A tryptophan on a loop, flanked in sequence by two glutamates, marked the site on the target, a DUF4652 domain-containing protein from Bacillales.

Target sequence: MYKLFYDDTKEEIYQIDPEGKKTVLADSFPSKPEYSPDKRKAIYISPLEWECPGSLYLYDLENGHISELVTPDENQNIPKYAIWLDNKTIALIIGFGAGTTQIGGNVYTINTNEIELKQVTNYSREIQITKLELKHNSLELMGIKYNDDTFNEFVAFNDKIPLDKIN

Starting minibinder, 87 residues: SEYERELEYDHFFRRDFRNAANQALAESAARGGRNAELFRRLLYELLEPLFAEAEQIAREEGVDRDLFELLKRKARRVAARRVRRLQ

Co-folded model of the target and the binder:
Amino acid sequence: MYKLFYDDTKEEIYQIDPEGKKTVLADSFPSKPEYSPDKRKAIYISPLEWECPGSLYLYDLENGHISELVTPDENQNIPKYAIWLDNKTIALIIGFGAGTTQIGGNVYTINTNEIELKQVTNYSREIQITKLELKHNSLELMGIKYNDDTFNEFVAFNDKIPLDKIN
Amino acid sequence: SEYERELEYDHFFRRDFRNAANQALAESAARGGRNAELFRRLLYELLEPLFAEAEQIAREEGVDRDLFELLKRKARRVAARRVRRLQ
Repeated sequence: MYKLFYDDTKEEIYQIDPEGKKTVLADSFPSKPEYSPDKRKAIYISPLEWECPGSLYLYDLENGHISELVTPDENQNIPKYAIWLDNKTIALIIGFGAGTTQIGGNVYTINTNEIELKQVTNYSREIQITKLELKHNSLELMGIKYNDDTFNEFVAFNDKIPLDKIN
Repeated sequence: SEYERELEYDHFFRRDFRNAANQALAESAARGGRNAELFRRLLYELLEPLFAEAEQIAREEGVDRDLFELLKRKARRVAARRVRRLQ
């Protein structure tokens, strides 16, 4: 089995192969890895930085294979947050990646076997979902809602989606 | 709740950084046009008190110091990239 580590000091992801050899996988300020429930796979976003386009990566701990699940699109929408819903399905936030006012986005899912991205929410841009939390029966959404046209005033925004309504 | 405090702290920090950067850019343009060194100077002069105030707020509101330090690092990296783009 390959092992995956996050170096808090360097803000880097590295692997250790079955022979003990270290290889740096991401050195441009990636997110911390998130493991699937069965611990056979991990995901991370690299880079995860303000005003930097990044991708969501899938890492296979059995063989060390890396694939790029979600890339920046032509409109500068980027992955910003991701968690596993089960061993095959990832929920993620995709939103506009330029500037500092659109700090989140809308919720999507992707199936790692079929590589099919599906949109779950379609909020207008005053609502910015920034974090996801998987609960017993639902996906909980957390973020902000801007109250004004200049994006200076906001309140906390929360919503919840029953898991049986997610594809 | 604790998560709501940290969410608000993150968003206010980002807003305050954006406003400082916009102010520094406008001021540098008014005085010297496209001048990366002037922009850098003005921006960092605004960021010093911003970071000091943000640190104080984190202590007062019980926000995790690690969140403050992360946001400060990200803001410094964005600031450096913006300066480089003007050069």

Binder helix 3 lay along the target's E49, W50 and E51, while helix 1 reached from W50 to the strands carrying M142 and F154. Each design was made from, and compared with, the best so far, called the incumbent. All structures and outcomes here were predicted computationally, and none was checked by experiment.

## Design 1: Y3Q

The replacement Y3Q, in helix 1, scored far below the starting design. Y3 had rested against the target's M142, and the variant could not be placed reliably. A polar glutamine probably offered that methionine a poorer surface than an aromatic ring did.

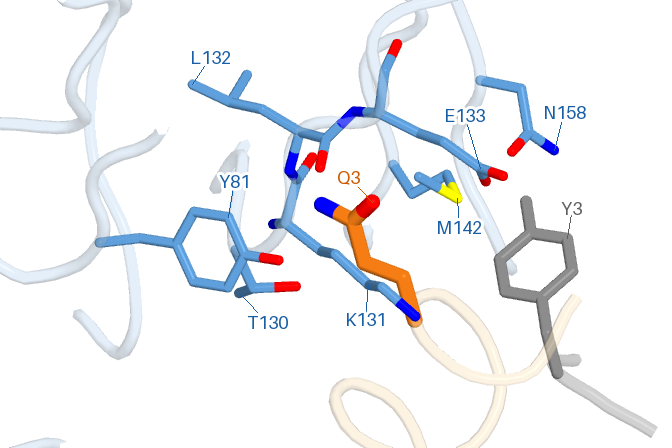
Y3Q overlaid on the incumbent's pose, with the old side chain gray, the new one orange and target residues, including T130, K131 and M142, blue. Only one of the repeated predictions is pictured each time, with dashes for its possible hydrogen bonds; the description keeps to bonds found in a majority of the models.

## Design 2: F12W and R15Y

With F12W and R15Y in helix 1, the modelled interface deteriorated sharply. F12 had touched the target's F154, and R15 had hydrogen-bonded to its N152 backbone. No dependable arrangement emerged, and either the larger ring or the loss of arginine could have been responsible.

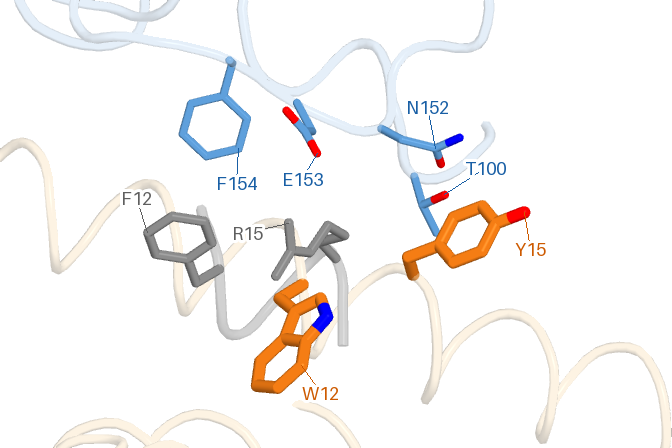
F12W and R15Y with target residues N152, E153 and F154.

## Design 3: R14I

R14I scored well below the incumbent. From helix 1, R14 had lain against the target's W50 and I103. The variant's position was uncertain, but a short, branched isoleucine may have lacked the reach to span both.

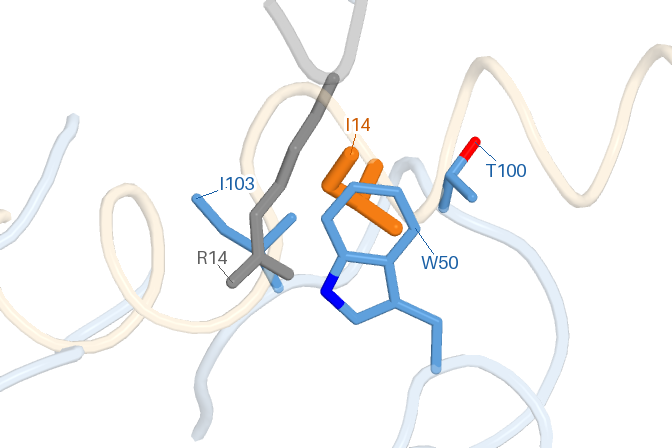
R14I superimposed on the incumbent's pose near target residues W50, T100 and I103.

## Design 4: K74H

In helix 3, K74H made the modelled interface deteriorate severely. K74 had engaged the target loop through a hydrogen bond to the L48 backbone, a salt bridge with E49 and packing against W50. Histidine, shorter and mostly uncharged, presumably could not combine these roles, and the binder's placement became unreliable.

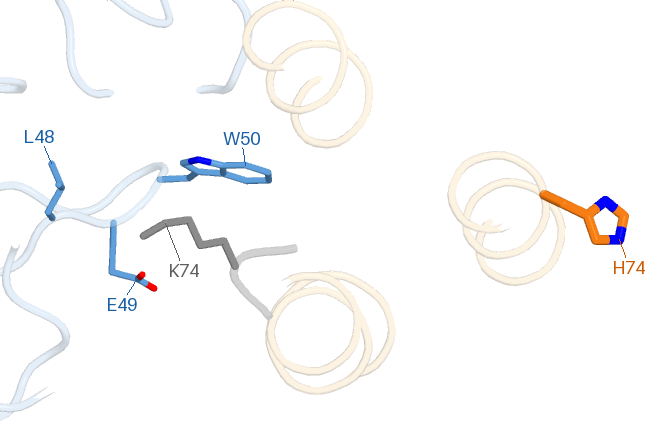
K74H laid onto the incumbent's pose beside target residues L48, E49 and W50.

## Design 5: N19H and L71I

The pair N19H and L71I scored far below the incumbent. N19, in helix 1, had only grazed the target's N152, whereas L71, in helix 3, had pressed against W50. Altered branching beside the tryptophan may have mattered, but the complex was poorly defined and neither replacement was tried alone.

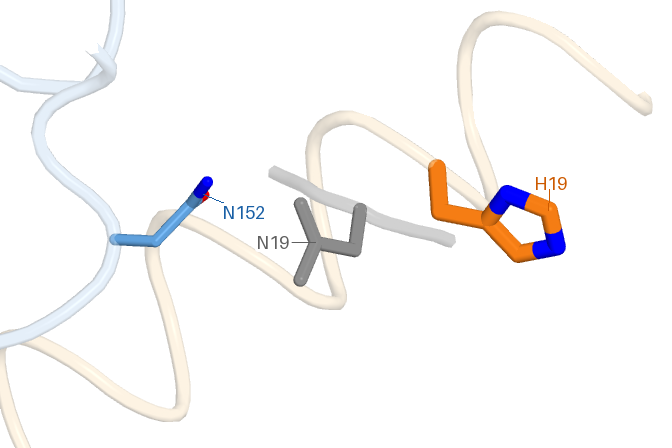
N19H with target residue N152.

## Design 6: R82M

The modelled interface deteriorated greatly with R82M. This helix 3 arginine had formed a salt bridge with the target's E51, which neutral methionine could not supply. The missing charge plausibly explained why no clear docking was predicted.

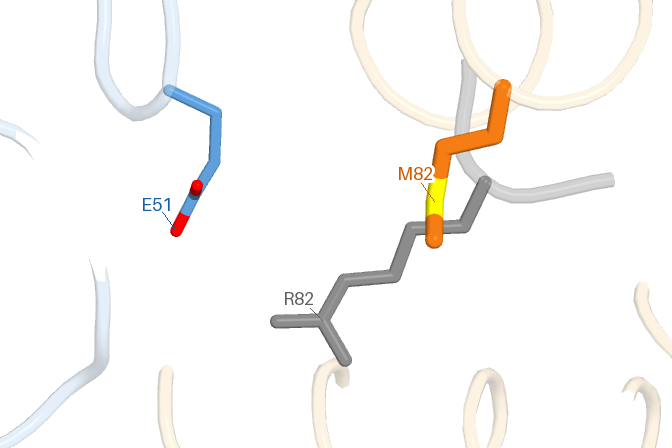
R82M with target residue E51.

## Design 7: R18Y

R18Y put the design far below the incumbent. In helix 1, R18 had touched the target's T101 and hydrogen-bonded to N152 and the F151 backbone. A rigid ring was probably ill suited to bridging these loops, although the variant's geometry was too uncertain to confirm this.

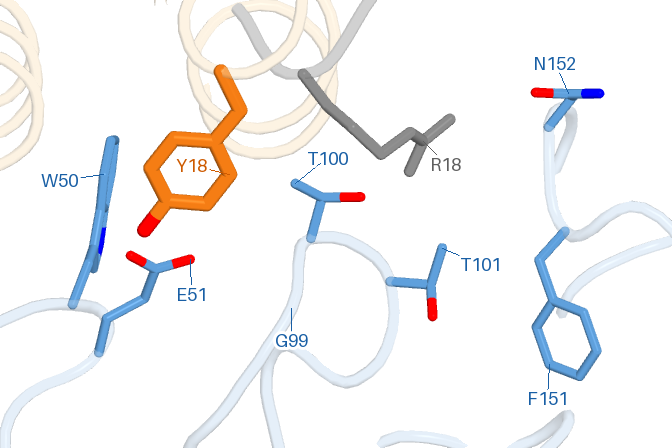
R18Y among target residues including T101, F151 and N152.

## Design 8: L7S

After L7S in helix 1, the modelled interface deteriorated markedly. L7 had covered the target's G143, a strand position with no side chain. Small, polar serine likely left that surface unfilled, and no trustworthy placement resulted.

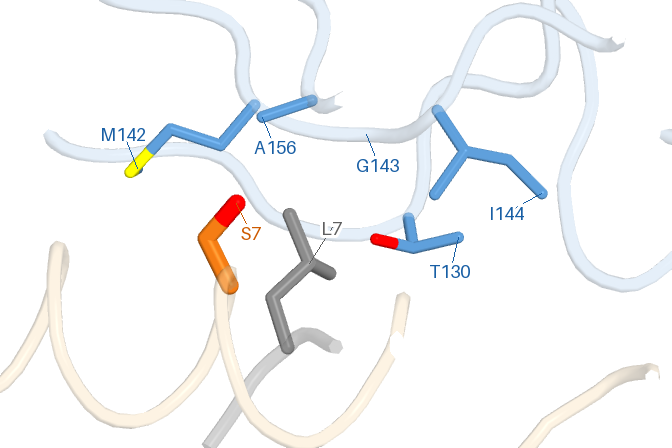
L7S overlaid on the incumbent's pose near target residues M142, G143 and I144.

## Design 9: Y3I and R18K

Together, Y3I and R18K scored well below the incumbent. They removed the ring facing the target's M142 and the guanidinium group suited to bonding with F151 and N152, leaving the complex unresolved. Retaining hydrophobicity and charge was insufficient, though the separate costs remained unknown.

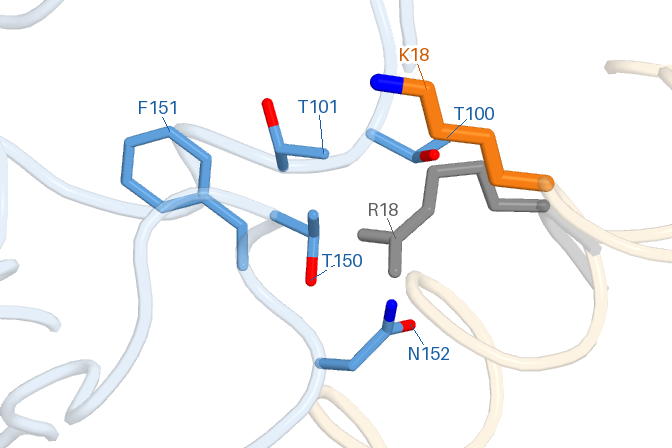
R18K superimposed on the incumbent's pose near target residues T101, F151 and N152.

## Design 10: L7A and R18Q

Combining L7A with R18Q caused the modelled interface to deteriorate steeply. Both side chains became shorter, which may have withdrawn them from the target's G143 and from T101, F151 and N152, respectively. New contacts could not be assigned with confidence.

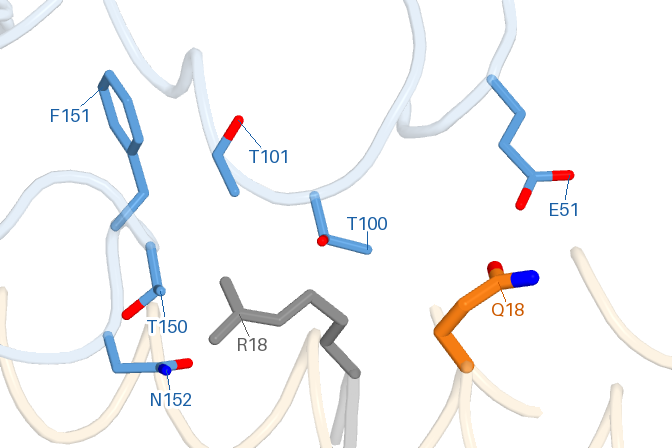
R18Q with target residues including T101, F151 and N152.

## Design 11: F12M

F12M scored far below the incumbent, which was still the starting design. F12 had met the target's F154, whereas the variant had no reliable orientation. Flexible methionine was perhaps a poor substitute in a contact between aromatic rings.

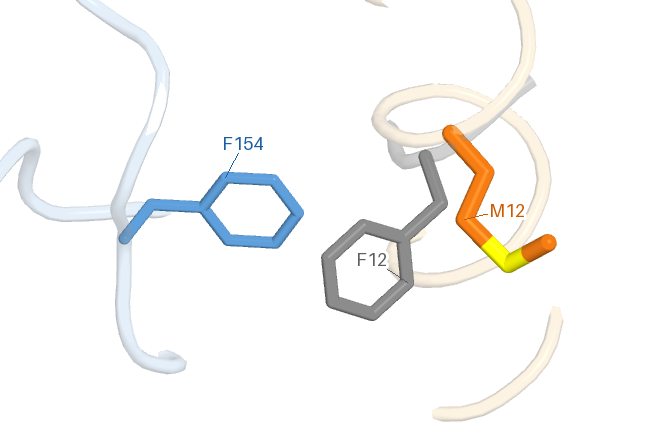
F12M laid onto the incumbent's pose beside target residue F154.

## Design 12: V78A

With V78A in helix 3, the modelled interface improved greatly, and this design became the incumbent. Valine and alanine both sat against the target's W50, so the contacts alone did not explain the gain. The smaller side chain may have let the helix settle more comfortably against the ring.

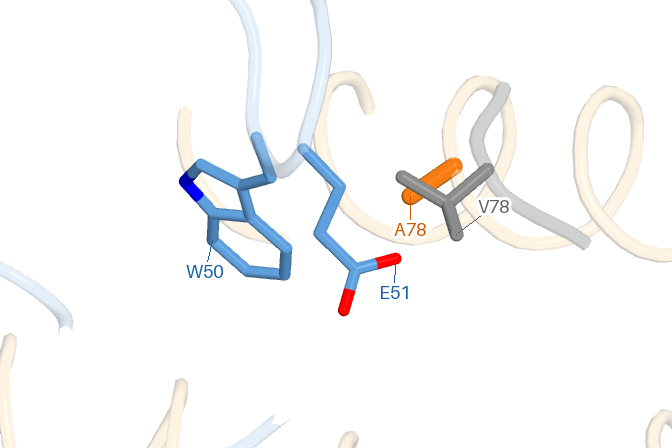
V78A with target residues W50 and E51.

## Design 13: Y9F and F13M

Adding Y9F and F13M in helix 1 gave a design that scored above the incumbent, and both were carried forward with V78A. Position 9 had no consistent target contact before or after, while M13 only brushed W50, against which F13 had packed. Binder R81 also regained a contact with the target's C52 seen in the starting design. Reduced crowding around W50 was a possible cause, but neither replacement could be credited alone.

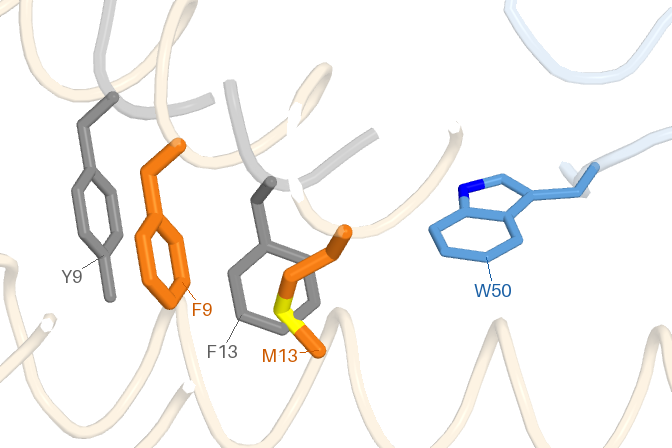
Y9F and F13M with target residue W50.

## Design 14: R14N

R14N scored far below the new incumbent. R14 had by then lain against the target's W50, T100, T101 and I103 and hydrogen-bonded to the T100 backbone. Asparagine, like isoleucine, left the docking uncertain, suggesting a need for arginine's length or charge.

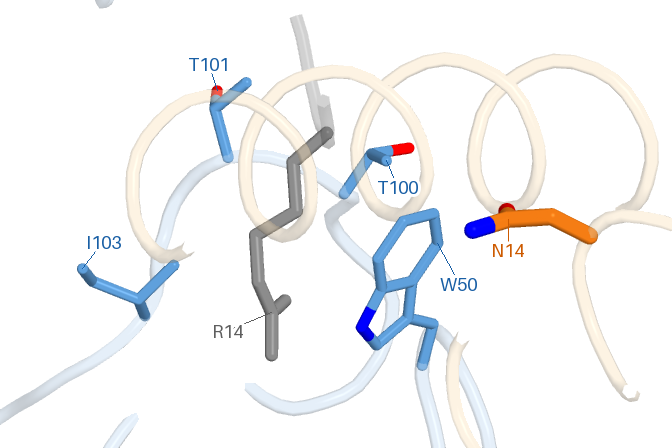
R14N overlaid on the incumbent's pose among target residues W50, T100, T101 and I103.

## Design 15: K74H and A78S

The modelled interface deteriorated sharply with K74H and A78S, and neither was kept. H74 still touched the target's W50, but the L48 backbone bond disappeared and the E49 salt bridge gave way to a hydrogen bond and packing. S78 stayed against W50 and added a hydrogen bond to E51. At the target's T100, binder R14 gained a backbone hydrogen bond and R18 lost its packing. The lost salt bridge may have outweighed the new bonds, consistent with design 4, although serine's contribution was not isolated.

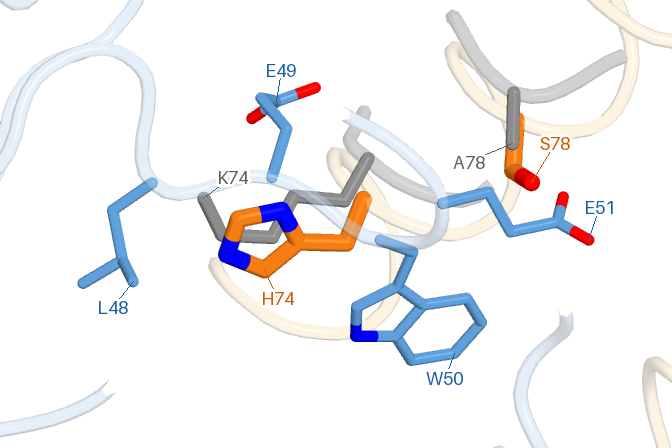
K74H and A78S with target residues L48, E49, W50 and E51.

## Overall result

Design 13, carrying Y9F, F13M and V78A, was the best overall. It scored far above the starting design, and its interface was predicted with confidence.

Its sequence: SEYERELEFDHFMRRDFRNAANQALAESAARGGRNAELFRRLLYELLEPLFAEAEQIAREEGVDRDLFELLKRKARRAAARRVRRLQ

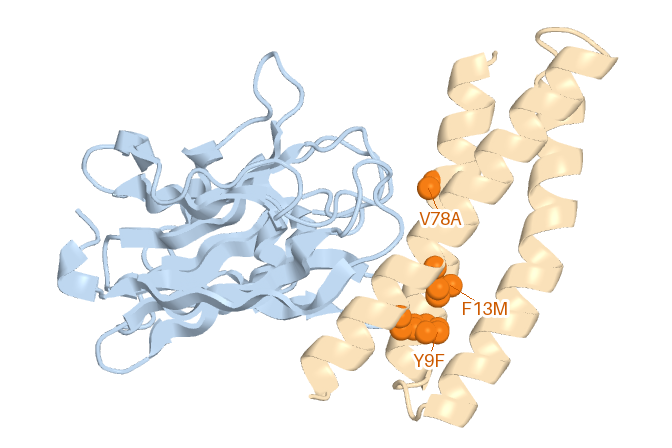
The whole final complex, with the target pale blue, the binder pale orange and the side chains changed by Y9F, F13M and V78A as orange spheres.

## What the predictions favored

On helix 3, the predictions favored a small alanine at position 78 against the target's W50, surrounded by long, positive side chains. Binder K74, R77 and R81 paired with the target's E49, R82 with E51, and R73 and R77 with E11, although among these basic residues only K74 and R82 were varied.

On helix 1, they favored aromatic Y3 and hydrophobic L7 over the target's M142 to I144 strand, phenylalanine at position 12, and arginines at 14 and 18 reaching the loops around T100 and N152. Binder H11 and R15 also contacted N152, but neither was tested alone.

The changes to avoid were shortening those arginines, putting rings in place of R18 or K74, removing positive charge opposite E49 or E51, and placing polar side chains such as glutamine at 3 or serine at 7. Less bulk beside W50 appeared helpful at position 78 and possibly 13, with the long R14 and K74 left in place.